# Designing a minibinder against a DUF167 family protein

The target is a DUF167 family protein from Lichenihabitans.

Target sequence: MVLKADRQIFAPAFSSDGDGVRLSVRVTPRAGRTGIDGLVVDADGRASVQVRLVAAPVEGAANASLIAALAAALNLRKRDITIRSGATSRQKILHLAGDAPAIVERLELLLNPTGP

Starting binder sequence: SEKAREIAEIKRMLRRIVRRVERMVKRGEVIDAEEVERRFKEAIEYAKKVEAGWAFALKFLLKEFRKLVRRIKRRRARRAAQ

Here is the predicted structure of the unmutated complex.
Amino acid sequence: MVLKADRQIFAPAFSSDGDGVRLSVRVTPRAGRTGIDGLVVDADGRASVQVRLVAAPVEGAANASLIAALAAALNLRKRDITIRSGATSRQKILHLAGDAPAIVERLELLLNPTGP
Amino acid sequence: SEKAREIAEIKRMLRRIVRRVERMVKRGEVIDAEEVERRFKEAIEYAKKVEAGWAFALKFLLKEFRKLVRRIKRRRARRAAQ
Repeated sequence: MVLKADRQIFAPAFSSDGDGVRLSVRVTPRAGRTGIDGLVVDADGRASVQVRLVAAPVEGAANASLIAALAAALNLRKRDITIRSGATSRQKILHLAGDAPAIVERLELLLNPTGP
Repeated sequence: SEKAREIAEIKRMLRRIVRRVERMVKRGEVIDAEEVERRFKEAIEYAKKVEAGWAFALKFLLKEFRKLVRRIKRRRARRAAQ
């Protein structure tokens, strides 16, 4: 259960910086279909966006698929998405270059944010 | 920095909320659920002004809290029926 004192969210799945948005992603390769499944929290209290990919768990294929899926979902160019860490891991940190407020708005819509 | 202090305040607000939730779970009661919701909403509004990722994380945790409340209510209803 994520609502325990010793299991607080350690870091949010995304945050703005001067050049865009930092995004934490957890990838599930070899899925039946590609999909963005929303927010998950791991045992360490880190929040990530869960992404299922059809691609095999080979670094180049999975990373290219991830970038393509996020570019399409967020209306970004593939060149605006870089992997900052975790290139060989299911847990990845990405940077989404661009107008941070606009990218945040698109992320919130994609992940089904709670209204007022 | 100012942003670091503001994020620390969000974390303090969340810790206080979680402690209330833990007391609710230990007591098996939901009477504090409205107060917990109010505190979540206050924290969300504060976080919106500081860091959108935190506001979204708090909204996610509020949804998880509502699920927890429903589970406690169902468990109590089953025990009352025995």

All structures and binding effects described here are model predictions, and experiments might show something different.

## The third helix and its partners

The first mutant was A52V+K59L, both in the binder's third helix. Ala52 rested against the target's Val104, while Lys59 had no consistent partner. This mutant was expected to be a much weaker binder, and it could not be docked with confidence. Valine's branched side chain may have crowded a snug site, but the loss cannot be assigned to either substitution alone.

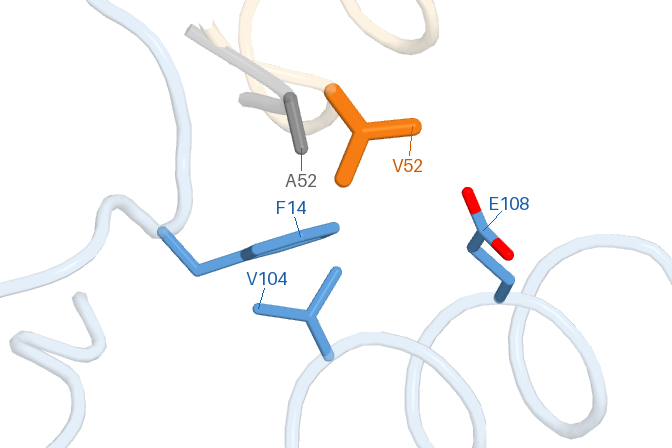
A52V near target Phe14, Val104 and Glu108, with the old side chain in gray, the new one in orange and target residues in blue. Only one of the repeated predictions is pictured each time, with dashes for its possible hydrogen bonds; the text counts only contacts that most of the models share.

L61Y replaced a leucine that lay against Val2, Leu3 and Ile9 near the target's N-terminus. Predicted binding was about the same, and the parent sequence was kept. Tyr61 reached target Met1, Phe10 and Val41 and hydrogen-bonded to the Gly45 backbone, while binder Lys63 lost its hold on target Asn112 and Thr114. Gains and losses probably offset each other.

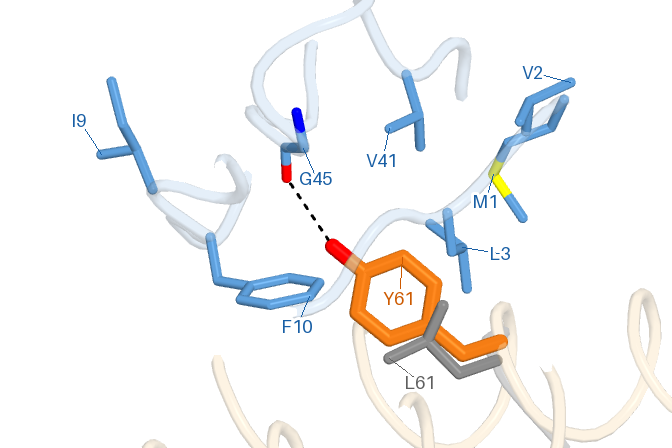
L61Y among target Met1, Val2, Leu3, Ile9, Phe10, Val41 and Gly45.

One turn along the helix, E64I changed a glutamate that touched target Val2. A weaker binder was expected. Ile64 found no lasting contact, binder Glu51 and Lys63 lost their hydrogen bonds to the target backbone, and binder Glu22 came close to the like-charged target Asp6. A hydrophobic side chain apparently had little to gain here.

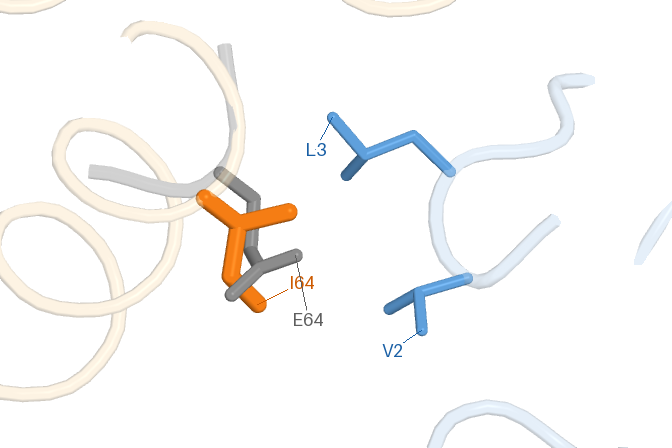
E64I beside target Val2 and Leu3.

E64D shortened the same glutamate next to target Val2. The mutant was expected to bind about as well as the parent sequence, which stayed in place. Asp64 only grazed target Met1 and Val2. Together, the two substitutions suggest that polarity or charge mattered more than reach at this position.

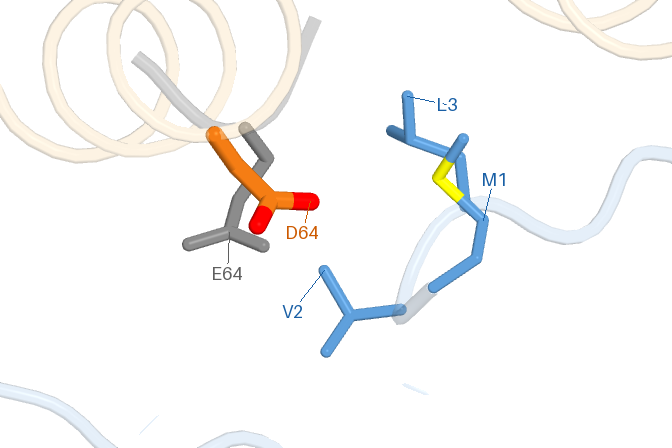
E64D beside target Met1, Val2 and Leu3.

## The target's N-terminal stretch

Binder Trp54 lay against Ile9 and Pro12 in a target loop. With W54V, the design was expected to be a weaker binder, and no reliable complex emerged. Aromatic rings stack well against proline, and a small valine probably could not replace that broad, flat surface.

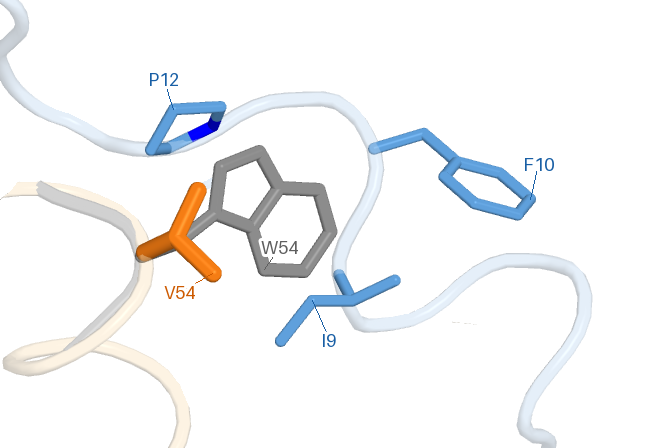
W54V near target Ile9, Phe10 and Pro12.

F40A removed a ring from the binder's second helix that only brushed target Leu3. Expected binding hardly changed, and the substitution was not kept. Ala40 made no regular contact, and the first helix traded some contacts with target Lys4 and Ala5 for one with Ile9. The ring seems to have added little to the interface.

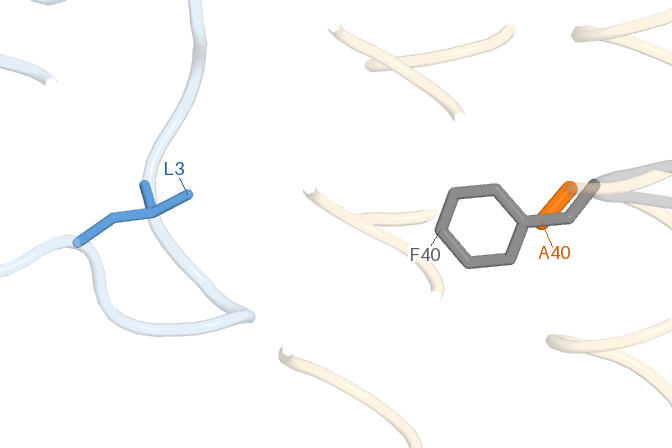
F40A near target Leu3.

In the first helix, K11R replaced a lysine with no stable target contact. The prediction was for a binder of similar strength, so the parent sequence remained. Arg11 hydrogen-bonded to the backbone of target Phe10, but binder Trp54 and Lys63 lost contacts, which may have cancelled any benefit.

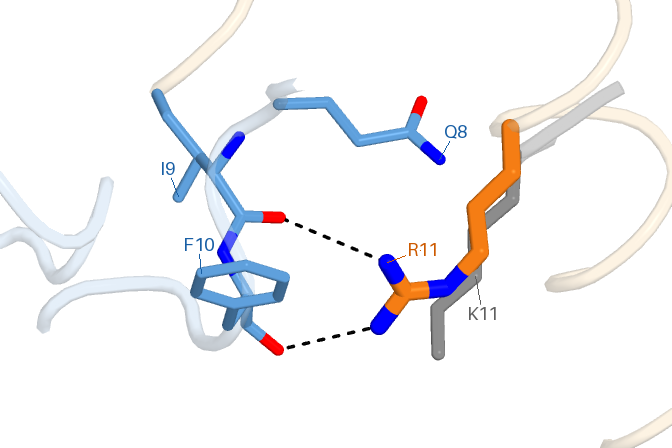
K11R near target Gln8, Ile9 and Phe10.

W54Y put a different aromatic in place of the tryptophan touching target Ile9 and Pro12. This mutant was expected to be a stronger binder and became the parent sequence. The binder shifted on the target, with Tyr54 lying against Phe10 and Pro12. Binder Ile10 and Leu14 also met target Phe10, while Glu22 and Phe56 gave up some packing. The smaller ring may have preserved the flat contact with proline while letting the binder gather around the target's phenylalanine.

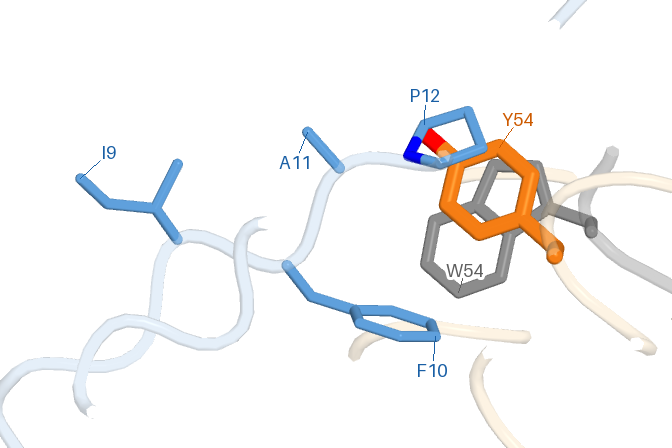
W54Y beside target Ile9, Phe10, Ala11 and Pro12.

## From the target's C-terminal end to Phe10

K63R was made on the new parent sequence, in which Lys63 no longer engaged the target consistently. No real change in binding was predicted, and lysine was retained. Arg63 found no partner either, as might be anticipated when one long, positive side chain replaces another outside the contact surface.

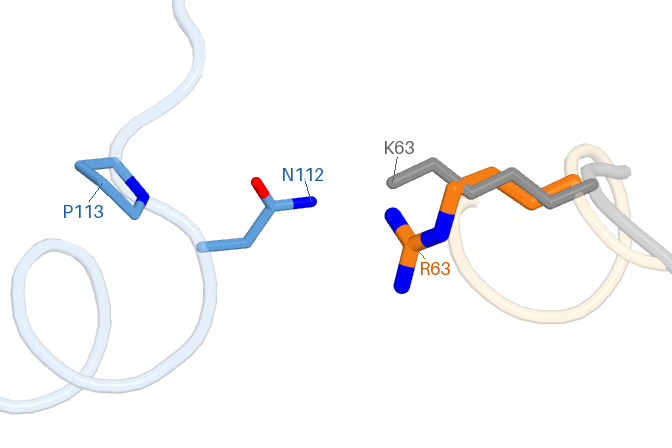
K63R near target Asn112 and Pro113.

Y54I exchanged the ring resting on target Phe10 and Pro12 for a branched aliphatic side chain. The result was expected to be a far weaker binder, with no dependable placement on the target. As with valine, hydrophobicity alone did not seem sufficient, which points to a need for an aromatic ring at position 54.

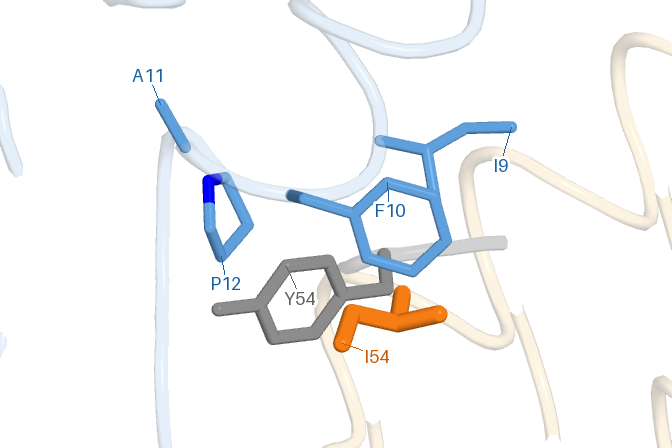
Y54I beside target Ile9, Phe10, Ala11 and Pro12.

Binder Phe56 sat against Phe14 on a target strand and Glu108 and Leu111 on a target helix. F56K was expected to bind much more weakly and gave no trustworthy complex. Although lysine could in principle pair with Glu108, it probably left a largely nonpolar site poorly filled and brought a charge into it.

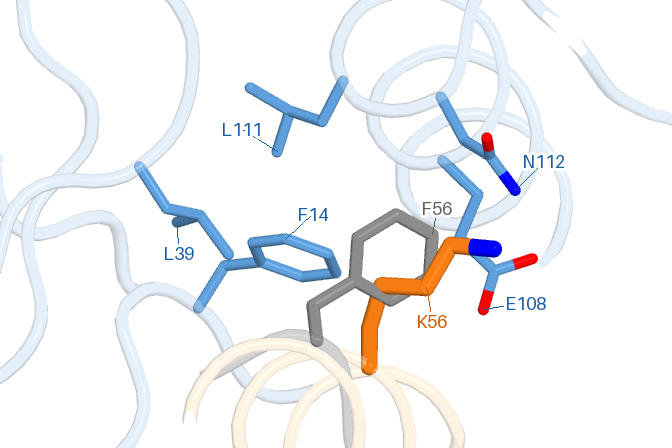
F56K among target Phe14, Leu39, Glu108, Leu111 and Asn112.

In F40W+L61P, the original binder Phe40 skimmed target Met1, and Leu61 now touched Met1, Leu3 and Val41. A much weaker binder was predicted, and its position on the target was uncertain. Proline is the likelier cause, since it lacks the backbone NH needed in the middle of a helix, but the bulkier tryptophan was not tested separately.

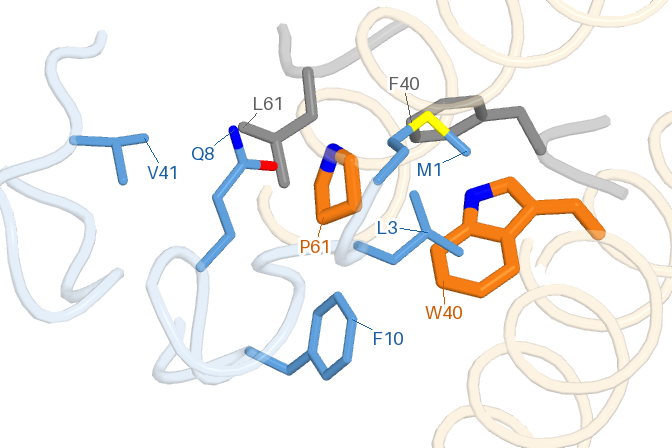
F40W+L61P near target Met1, Leu3, Gln8, Phe10 and Val41.

L58E placed a carboxylate where binder Leu58 met target Phe10. Expected binding fell sharply, and no convincing complex formed in the model. Burying a negative charge against an aromatic face is costly, and the leucine may also have helped hold the binder's helices together.

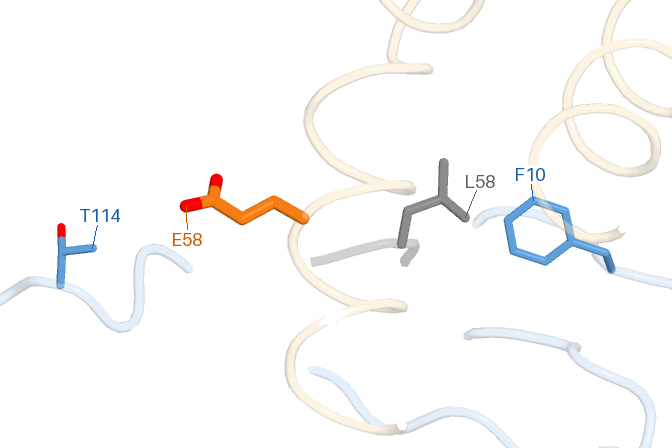
L58E laid onto the parent sequence's pose, with target Phe10 and Thr114.

## Around the target's Val41 and Phe10

F60Y added a hydroxyl to the binder ring that covered target Leu39, Val40 and Val41. It was expected to be a stronger binder and was carried forward, joining W54Y in the parent sequence. Tyr60 touched the same three residues and showed no new hydrogen bond to the target, so the contacts do not explain the gain.

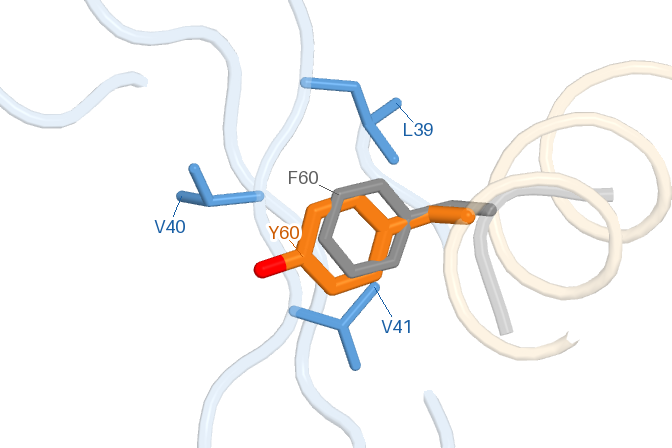
F60Y against target Leu39, Val40 and Val41.

L61Y was then tried in this background, where Leu61 touched target Leu3 and Val41. This time the mutant was expected to be a far weaker binder. Tyr61 contacted Leu3 and Phe10 and hydrogen-bonded to Gln8, but no longer reached Val41. Binder Ile10, Leu14 and Phe40 each lost a contact, while Phe56 regained target Leu39. Those changes may have contributed, though they hardly account for so large a drop. A substitution that is neutral in one background need not be neutral in another.

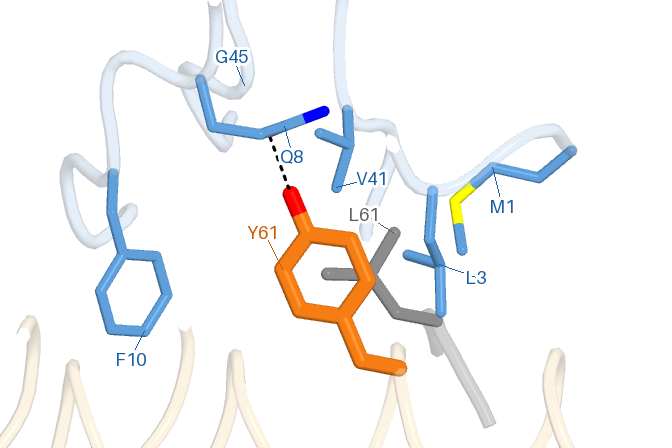
L61Y among target Met1, Leu3, Gln8, Phe10, Val41 and Gly45.

E22P+G53M altered two binder helices. Glu22 hydrogen-bonded to the backbone of target Ala5, and Gly53 lay just within reach of target Pro12 and Phe14. The pair was expected to make a much weaker binder, and the model could not place it reliably. Proline may have distorted the first helix, or methionine may have lacked room where glycine allowed a close approach. The two effects cannot be separated.

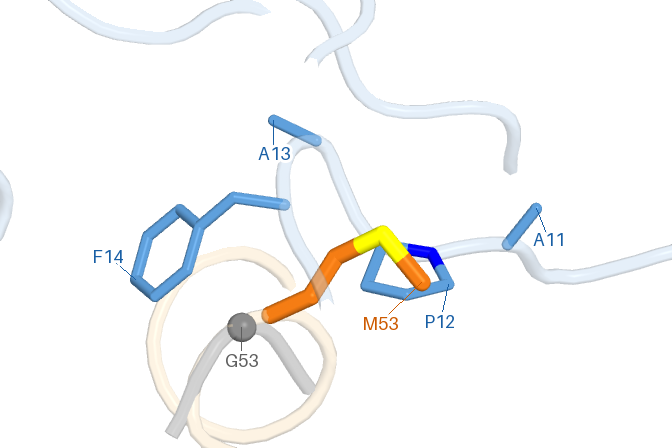
G53M laid onto the parent sequence's pose, with target Ala11, Pro12, Ala13 and Phe14.

Y60D swapped the ring covering target Leu39, Val40 and Val41 for a short acid. Binding was predicted to be far weaker, with no credible docked structure. Aspartate could presumably neither cover this hydrophobic patch nor shed its water cheaply beside it, whereas phenylalanine and tyrosine both offered a broad nonpolar face.

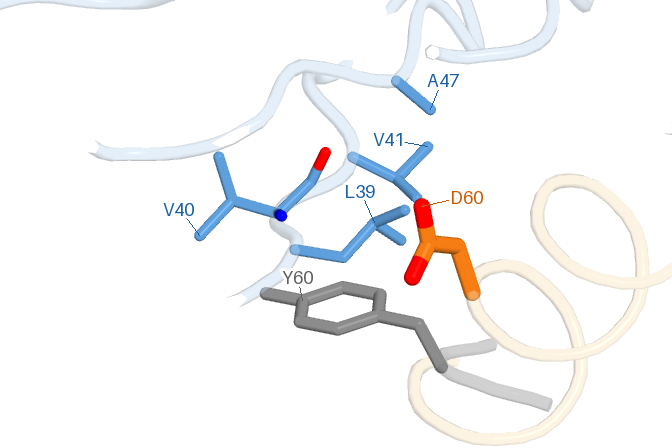
Y60D laid onto the parent sequence's pose, with target Leu39, Val40, Val41 and Ala47.

A57L+L61Y changed neighboring turns of the third helix, where Ala57 touched target Phe10 and Leu61 touched Leu3 and Val41. This mutant was expected to be a stronger binder and became the parent sequence. Both new side chains lay against target Phe10 and Val41, and Tyr61 hydrogen-bonded to Gln8. Binder Arg15 gained hydrogen bonds to the backbone of target Ala5 and Gln8, while Ile10, Leu14 and Val18 each lost a contact.

Since L61Y alone had lowered predicted binding in the same background, Leu57 made the difference between those two mutants, perhaps by filling the space between Phe10 and Val41. A57L was never tried alone, so whether Tyr61 added anything remains unknown.

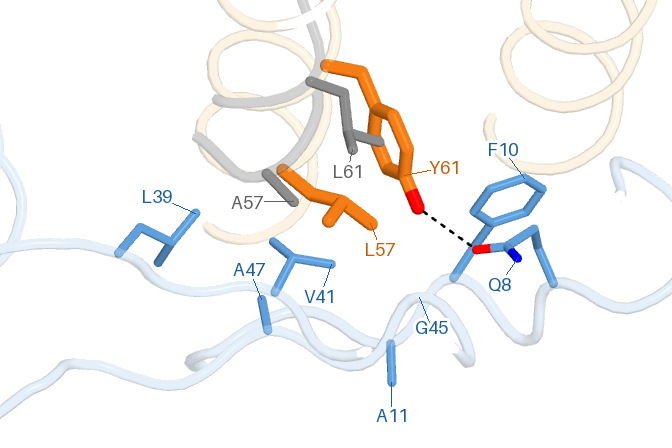
A57L+L61Y among target Gln8, Phe10, Leu39, Val41 and Gly45.

## The whole interface

The best design carried W54Y+A57L+F60Y+L61Y. It was expected to be a much stronger binder than the starting sequence, and its interface was modelled with confidence.

Final binder sequence: SEKAREIAEIKRMLRRIVRRVERMVKRGEVIDAEEVERRFKEAIEYAKKVEAGYAFLLKYYLKEFRKLVRRIKRRRARRAAQ

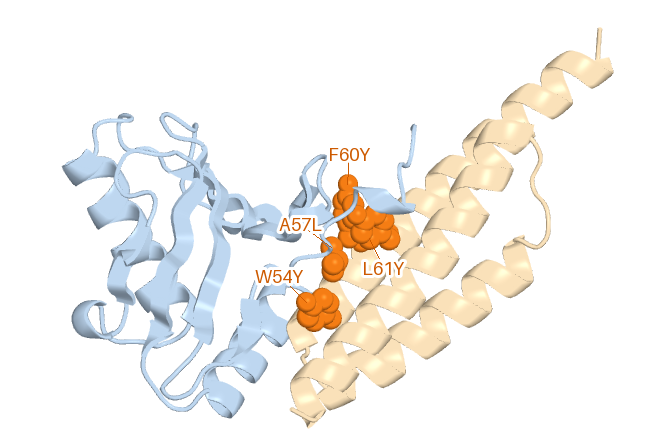
The final complex, with the target in pale blue, the binder in pale orange and side chains that differ from the start as orange spheres.

The predictions favor a binder that surrounds the target's Phe10 with nonpolar surface and covers neighboring Val41. In the final model, binder Leu57 and Tyr61 touched both, while Lys11, Leu14, Arg15 and Val18 met Phe10 from the first helix. Polar contacts bordered this center: binder Arg15 and Tyr61 bonded to target Gln8, Arg19 formed a salt bridge with Asp6, and Glu51 bonded to the Ser16 backbone.

Three other aromatic positions appear to carry the interface. The predictions favor tyrosine at 54 against target Pro12, phenylalanine at 56 against Phe14, Glu108 and Leu111, and tyrosine at 60 over Val41. They also favor leucine at 58 and an acidic residue over isoleucine at 64, and they support tyrosine at 61 in the final arrangement only alongside Leu57. Binder positions 11, 40 and 63 tolerated the single substitutions tried.

The predictions argue against branched aliphatic side chains at 54 and charges at 56, 58 or 60. Prolines within the helices and added bulk at 52 or 53 are probably also best avoided, although that evidence came only from double mutants.